The target is the LytTR family transcriptional regulator DNA-binding domain-containing protein from Brochothrix thermosphacta.

Target sequence: MSKKIRLPCENILYFEKKRRLVIITTLHEVFSPYLTTTEVLKQLDTSFIQIHRSYIINSRYVINSGNNKVTVTDSHEEIINLPIGRTFQQSVKQKLRRL

Starting minibinder sequence: SELEKLLRKVRRLREAFQEAARAQPGSAVARRAGEDFLLMERHLAKGTADDNAVGFLSNRVRNLAQRVAADGFPMAVEIERQ

Predicted complex (target, then binder):
Amino acid sequence: MSKKIRLPCENILYFEKKRRLVIITTLHEVFSPYLTTTEVLKQLDTSFIQIHRSYIINSRYVINSGNNKVTVTDSHEEIINLPIGRTFQQSVKQKLRRL
Amino acid sequence: SELEKLLRKVRRLREAFQEAARAQPGSAVARRAGEDFLLMERHLAKGTADDNAVGFLSNRVRNLAQRVAADGFPMAVEIERQ
């Protein structure tokens, strides 16, 4: 059980919801606190987009989008492909078009 | 190629905004634009982006440049609405 840690939003690449945990992948490391998606979303600015019931991405790191996936990269050239949930496809398409 | 053309454009934009940020260290707009263009530049420079990615990034470059210009940023000046 960790102490309180403040994570700058600009360092966060994406969130993944797994049951009771939210996996937070940042530029530097990965955290796995006990959080709900609702609690996470309340703390995020408009640069974050939910693309799937289990995934929220930071749009600043998006380098490509296809029919069913979004591609995110970090400053170390790692490529991360994440699925777009069927019910999210239209909203994600609209939001990414305006980036 | 289209990739090479886009890379040259992004590189010039990144350089311009990094210089603007150095000239005006308090400009969050210049700093963020520089960071965003640098990210896109690094990916394009790898040479592995396919046509879809080049198209996506070309659109993103245009949109970002337009937003910065619309804010009345003469390369480095920003105006907050209200």

Nothing here is measured: every structure and every outcome is a computational prediction.

## Trial 1

We begin on the binder's second helix with Glu35→Trp + Asp36→Glu. Both original acids form salt bridges with target Arg60.

The prediction for this pair is strongly affinity-reducing. No reliable bound arrangement emerges, and the starting design remains the running best. Removing one charge and moving the other may spoil the pairing with that arginine.

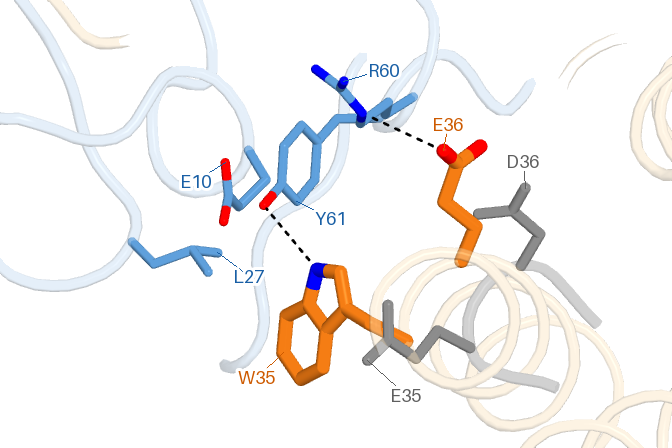
Glu35→Trp + Asp36→Glu near target Glu10, Arg60 and Tyr61, with old side chains in gray, new ones in orange and target residues in blue. The close-ups each come from a single predicted structure, whose polar contacts are dashed; the description keeps to bonds found in a majority of the models.

## Trial 2

On the third helix we have Arg67→Met. This binder arginine hydrogen-bonds to the backbone of target Arg98 and Leu99.

The swap is expected to leave the binder holding on less tightly. Methionine's side chain cannot donate those bonds and finds no lasting partner, which likely explains the drop. Elsewhere, binder Asn59 loses its bond to target Arg97, while binder Arg60 gains one to target Ser59.

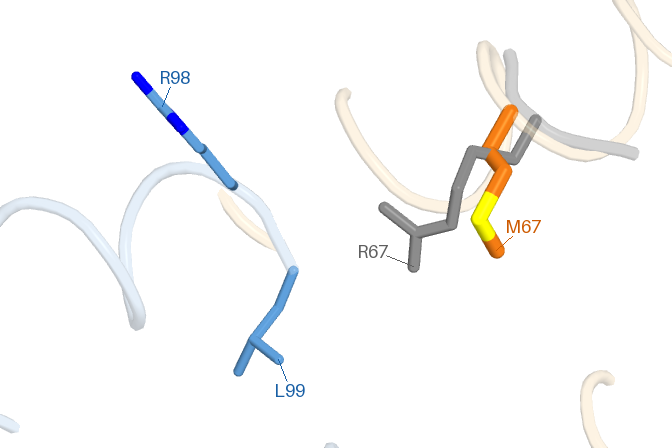
Arg67→Met beside target Arg98 and Leu99.

## Trial 3

Now consider Arg60→Asp. The binder's own Arg60 hydrogen-bonds to the backbone of target Arg60 and Val62, and rests against target Arg60 and Leu99.

Judged against the running best, predicted binding is greatly diminished. The binder has no convincing placement, presumably because a short acid can neither reach those backbone carbonyls nor donate to them.

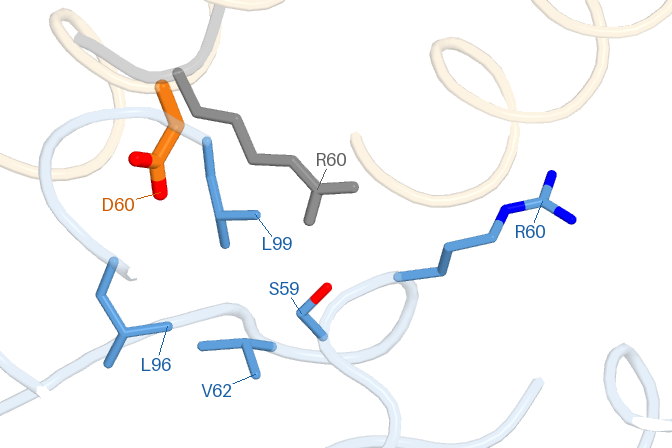
Arg60→Asp overlaid on the earlier pose, with target Arg60, Val62 and Leu99.

## Trial 4

Next comes Phe17→Leu + Ala28→Glu + His43→Phe. Of these binder residues, only His43 steadily touches the target, at Ile63.

With these swaps introduced, predicted affinity rises, and this becomes the running best. The binder shifts, its Phe43 meets target Ile63 and Ile79, and its Arg32 backbone hydrogen-bonds to target Arg60. A nonpolar ring plausibly suits the isoleucines, though the other swaps could contribute without making contact.

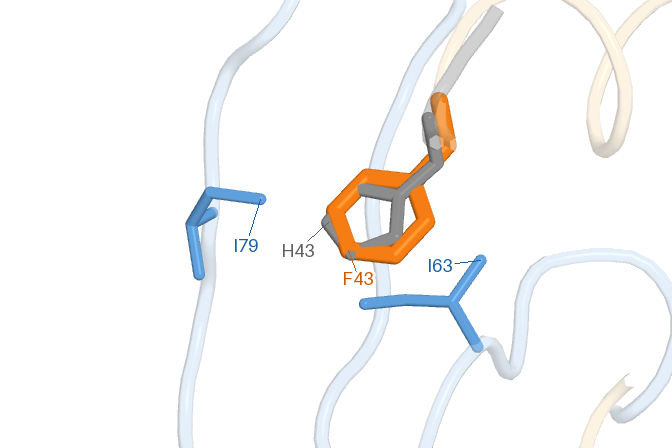
His43→Phe with target Ile63 and Ile79.

## Trial 5

Take Arg42→Leu + Phe56→Leu. Binder Arg42 only grazes target Ser75, whereas Phe56 lies across the target stretch from Val62 to Ser65.

This pair within the binding region heavily disfavors predicted binding, leaving no trustworthy complex. Losing the broad ring is the likelier cause, but the swaps are not tested separately.

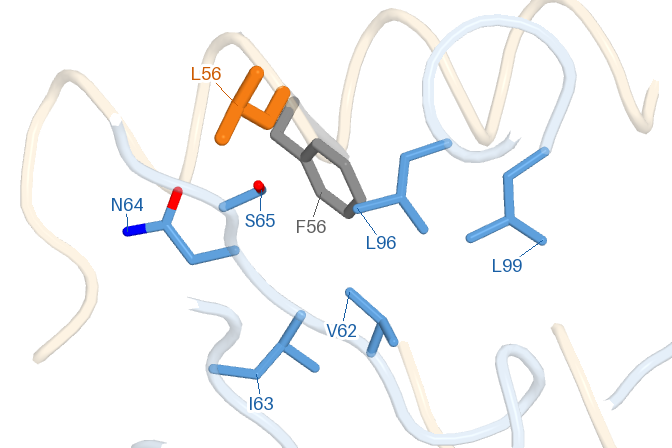
Phe56→Leu overlaid on the earlier pose, with target Val62 through Ser65.

## Trial 6

What about Val29→Thr + Met75→Glu? These sit on the binder's second and fourth helices, and neither keeps in contact with the target.

Swap them in and we get a stronger predicted binder, our new running best. Neither new residue engages the target, so the contacts do not explain the gain.

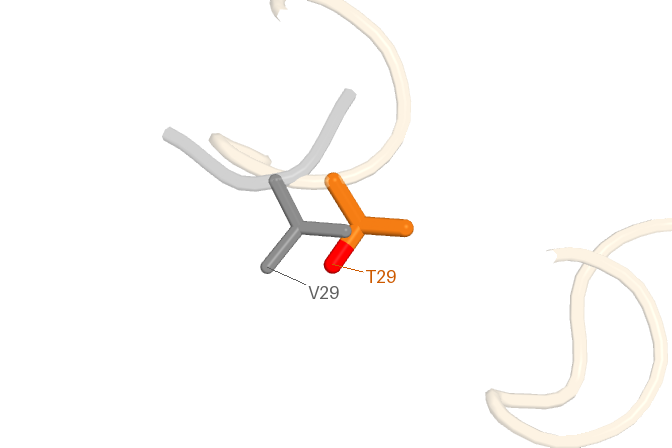
Val29→Thr, with no target residue near enough to draw.

## Trial 7

We turn to Leu39→Thr + Asn59→Trp. Binder Leu39 nestles against target Tyr61 and Thr73, and Asn59 hydrogen-bonds to the backbone of target Arg97.

The computed verdict is a large loss of affinity. No dependable binding mode appears. Threonine may offer too little nonpolar surface, tryptophan may crowd a polar site, or both.

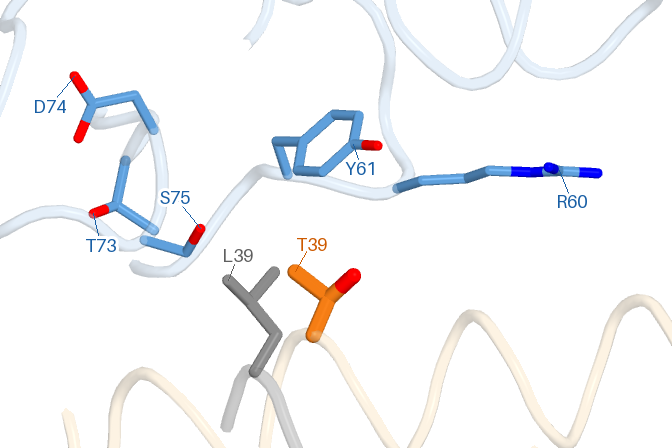
Leu39→Thr near target Tyr61 and Thr73.

## Trial 8

Here is Leu39→Phe + Phe56→Leu + Asn63→Asp. Binder Leu39 touches target Tyr61 and Thr73, and Phe56 covers target Val62 through Ser65. Binder Asn63 bonds to the target's Arg97 backbone and leans on its Leu99.

The prediction has this binder gripping far less tightly, with no credible placement. Phe56→Leu now features in two steep losses, which is suggestive, although it has company both times.

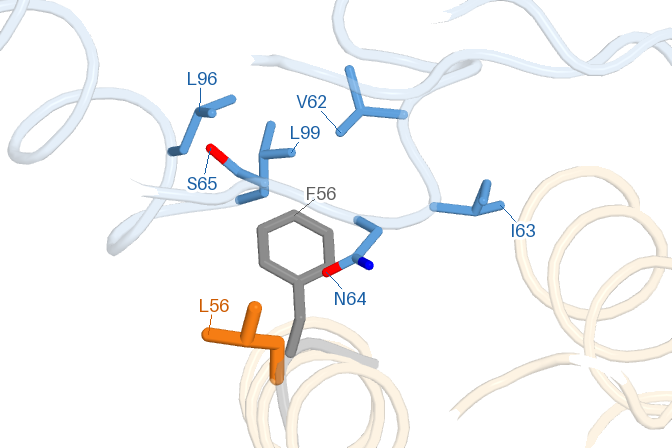
Phe56→Leu superimposed on the earlier pose, with target Val62 through Ser65.

## Trial 9

In Glu35→Asp + Arg60→Leu, the binder's glutamate starts out paired with target Arg60, and its arginine bonded to the backbone of target Arg60 and Val62.

Compared with the running best, the pair gives much poorer modelled binding, and no clear complex forms. The shorter acid may struggle to reach, and leucine's side chain cannot hydrogen-bond.

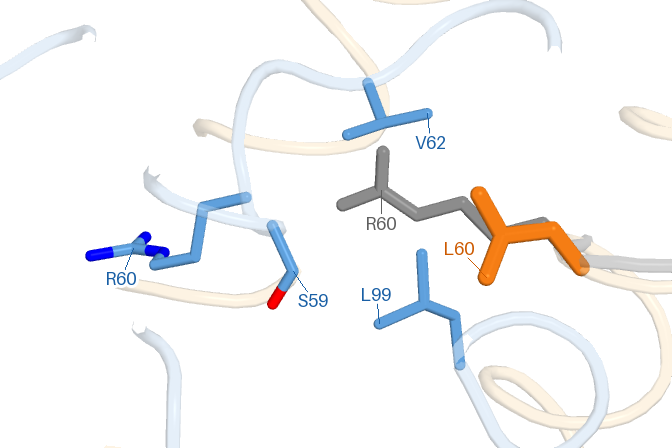
Arg60→Leu overlaid on the earlier pose, with target Arg60, Val62 and Leu99.

## Trial 10

Look now at Ala53→Met + Asn59→Ser. Binder Ala53 sits against target Asn64, while Asn59 bonds to the backbone of target Arg97.

With both in place, computed affinity falls sharply, and the binder's position becomes uncertain. Perhaps methionine is too large for its spot, or serine too short.

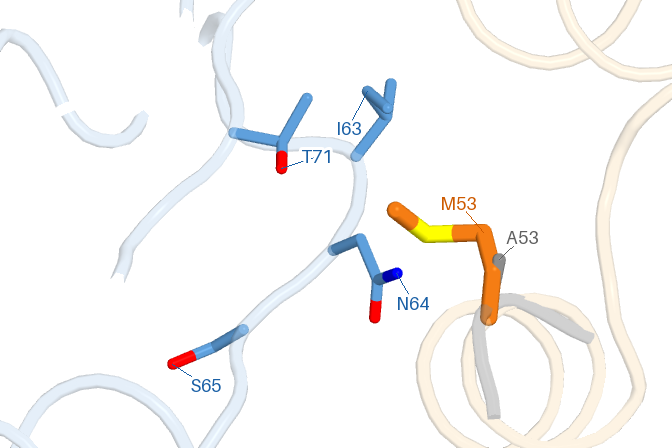
Ala53→Met overlaid on the earlier pose, with target Ile63, Asn64 and Ser65.

## Trial 11

Leu64→Glu changes a residue on the binder's third helix that just brushes target Leu99.

This swap at the edge of the binding region favors predicted binding and joins the running best. Glu64 has no steady target partner, though binder Arg32 now settles against target Arg60. An acid might suit this arginine-rich target surface from a distance.

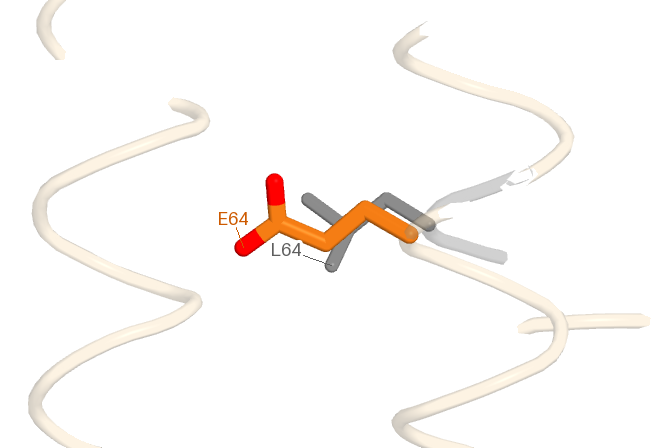
Leu64→Glu, with no target residue within drawing range.

## Trial 12

Consider Phe43→Arg + Arg60→Lys. The binder's ring contacts target Ile63 and Ile79, and its arginine bonds to the backbone of target Arg60 and Val62.

Make these swaps and the binder is predicted to end up far weaker, without a reliable bound position. A charge probably suits the isoleucines poorly, and lysine, although positive, lacks arginine's spread of hydrogen-bond donors.

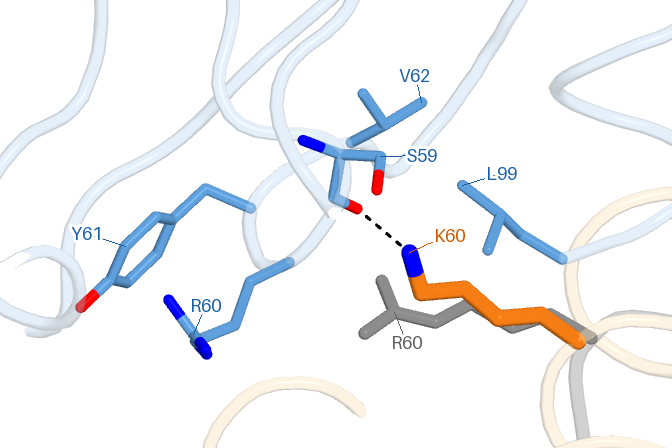
Arg60→Lys near target Arg60, Val62 and Leu99.

## Trial 13

Asp36→Asn replaces a binder acid that forms a salt bridge with target Arg60.

The prediction reads as roughly affinity-neutral, so the running best keeps aspartate. Asparagine hydrogen-bonds to the same arginine, which may be enough, even though binder Arg32 stops packing against it and binder Leu39 parts from target Thr73.

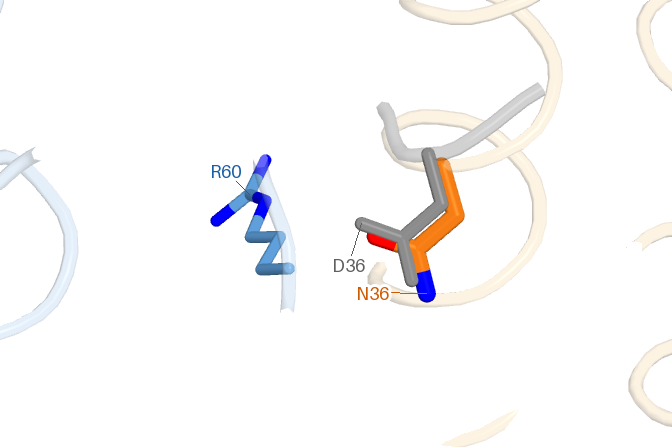
Asp36→Asn beside target Arg60.

## Trial 14

Phe43→Leu comes on its own, at the binder ring lying against target Ile63 and Ile79.

We can expect much looser binding, according to the computation, which finds no convincing complex. Leucine is nonpolar too, so the ring's reach or flat shape seems to matter.

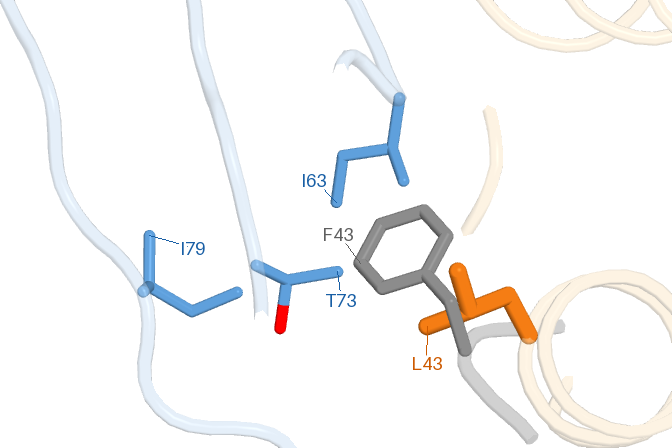
Phe43→Leu with target Ile63, Thr73 and Ile79.

## Trial 15

Now we have Ser27→Asp + Asn59→Gly + Val68→Leu. Among these binder residues, only Asn59 has a steady partner, the backbone of target Arg97.

Set against the running best, the trio confers diminished predicted binding. None of the new residues holds a contact. Binder Leu39 picks up target Asp74, while binder Arg32 loses its packing against target Arg60. Glycine may cost helix stability as well as the hydrogen bond, but its effect is not isolated.

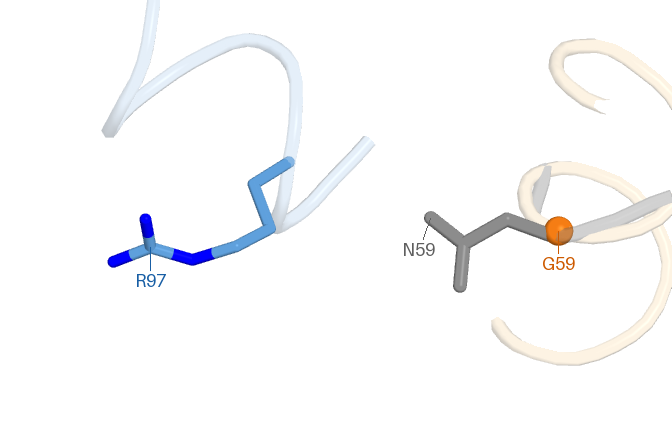
Asn59→Gly beside target Arg97.

## Trial 16

With Phe43→Trp + Ala53→Thr, we alter the binder's ring on target Ile63 and Ile79 and its alanine on target Asn64.

Once these are introduced, predicted affinity drops steeply. Yet tryptophan keeps both isoleucines and adds target Glu77, while threonine adds a hydrogen bond to target Asn64. The contacts leave this loss unexplained, though crowding is possible.

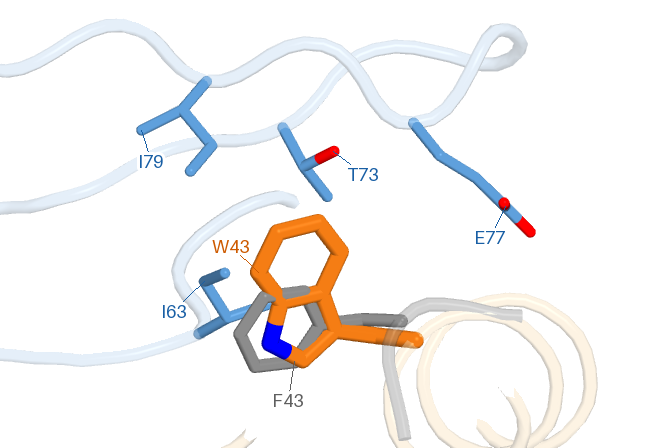
Phe43→Trp with target Ile63, Glu77 and Ile79.

## Trial 17

Next is Leu3→Arg + Gly34→Ala + Phe43→Tyr. Only binder Phe43 consistently meets the target, at Ile63 and Ile79.

Together they have an about neutral influence on modelled binding, and the running best stands. Tyrosine touches the same isoleucines while the other two stay clear, suggesting that a similar ring can serve.

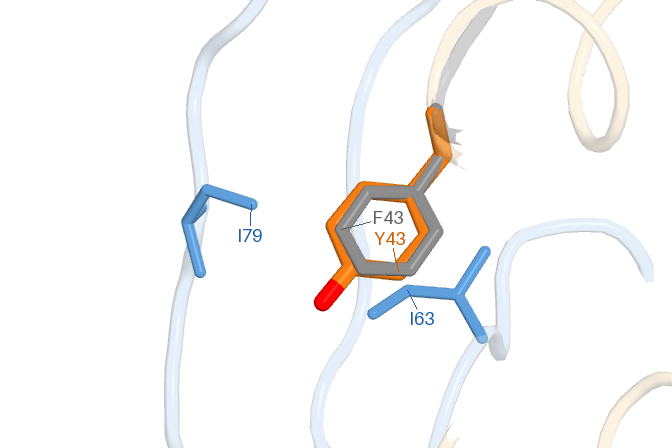
Phe43→Tyr with target Ile63 and Ile79.

## Trial 18

Leu39→Tyr replaces the binder leucine resting on target Tyr61 and Thr73.

Swap it in and the binder is predicted to bind much like the running best, so leucine stays. Tyrosine additionally reaches target Leu27 and Ile63 and hydrogen-bonds to the backbone of target Tyr61 and Thr73. Meanwhile, the bond to target Leu99 passes from binder Arg67 to Asn63. The cost of burying a hydroxyl may offset the added contacts.

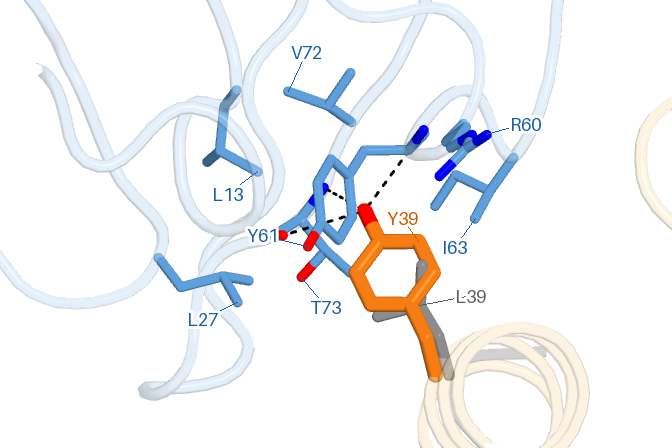
Leu39→Tyr with target Leu27, Tyr61, Ile63 and Thr73.

## What the predictions favor

The overall best comes from trial 11 and is predicted to bind far better than the start. It carries Phe17→Leu + Ala28→Glu + Val29→Thr + His43→Phe + Leu64→Glu + Met75→Glu.

Final sequence: SELEKLLRKVRRLREALQEAARAQPGSETARRAGEDFLLMERFLAKGTADDNAVGFLSNRVRNEAQRVAADGFPEAVEIERQ

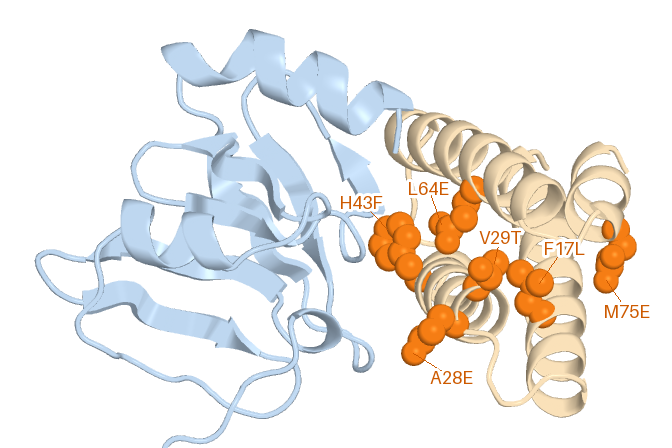
The whole final complex, with the target pale blue, the binder pale orange and side chains that differ from the start as orange spheres.

So what does this target want? The predictions favor a nonpolar center around target Ile63, supplied by binder Phe43, Phe56 and Leu57, with a small Ala53 alongside. Tyrosine appears acceptable at binder position 43, and position 39 takes leucine or tyrosine.

Around that center, they favor hydrogen-bond donors facing the target's backbone: binder Arg60 and Arg67, each supported by a single swap, along with Asn52, Asn59 and Asn63. Target Arg60 is met by binder Glu35 and by aspartate or asparagine at 36. In the final model, binder Arg31 and Arg32 also pair with target Glu10, and binder Lys46 with target Glu77. Away from direct contact, every improving trial adds a glutamate, though only Glu64 is tested alone.

The predictions argue against aspartate at binder position 60, leucine at 43 and methionine at 67. Combined swaps also cast doubt on leucine at 56, leucine or lysine at 60, arginine or tryptophan at 43, and replacing Asn59. And avoid adding bulk merely to gain contacts, because here more contacts need not mean better predicted binding.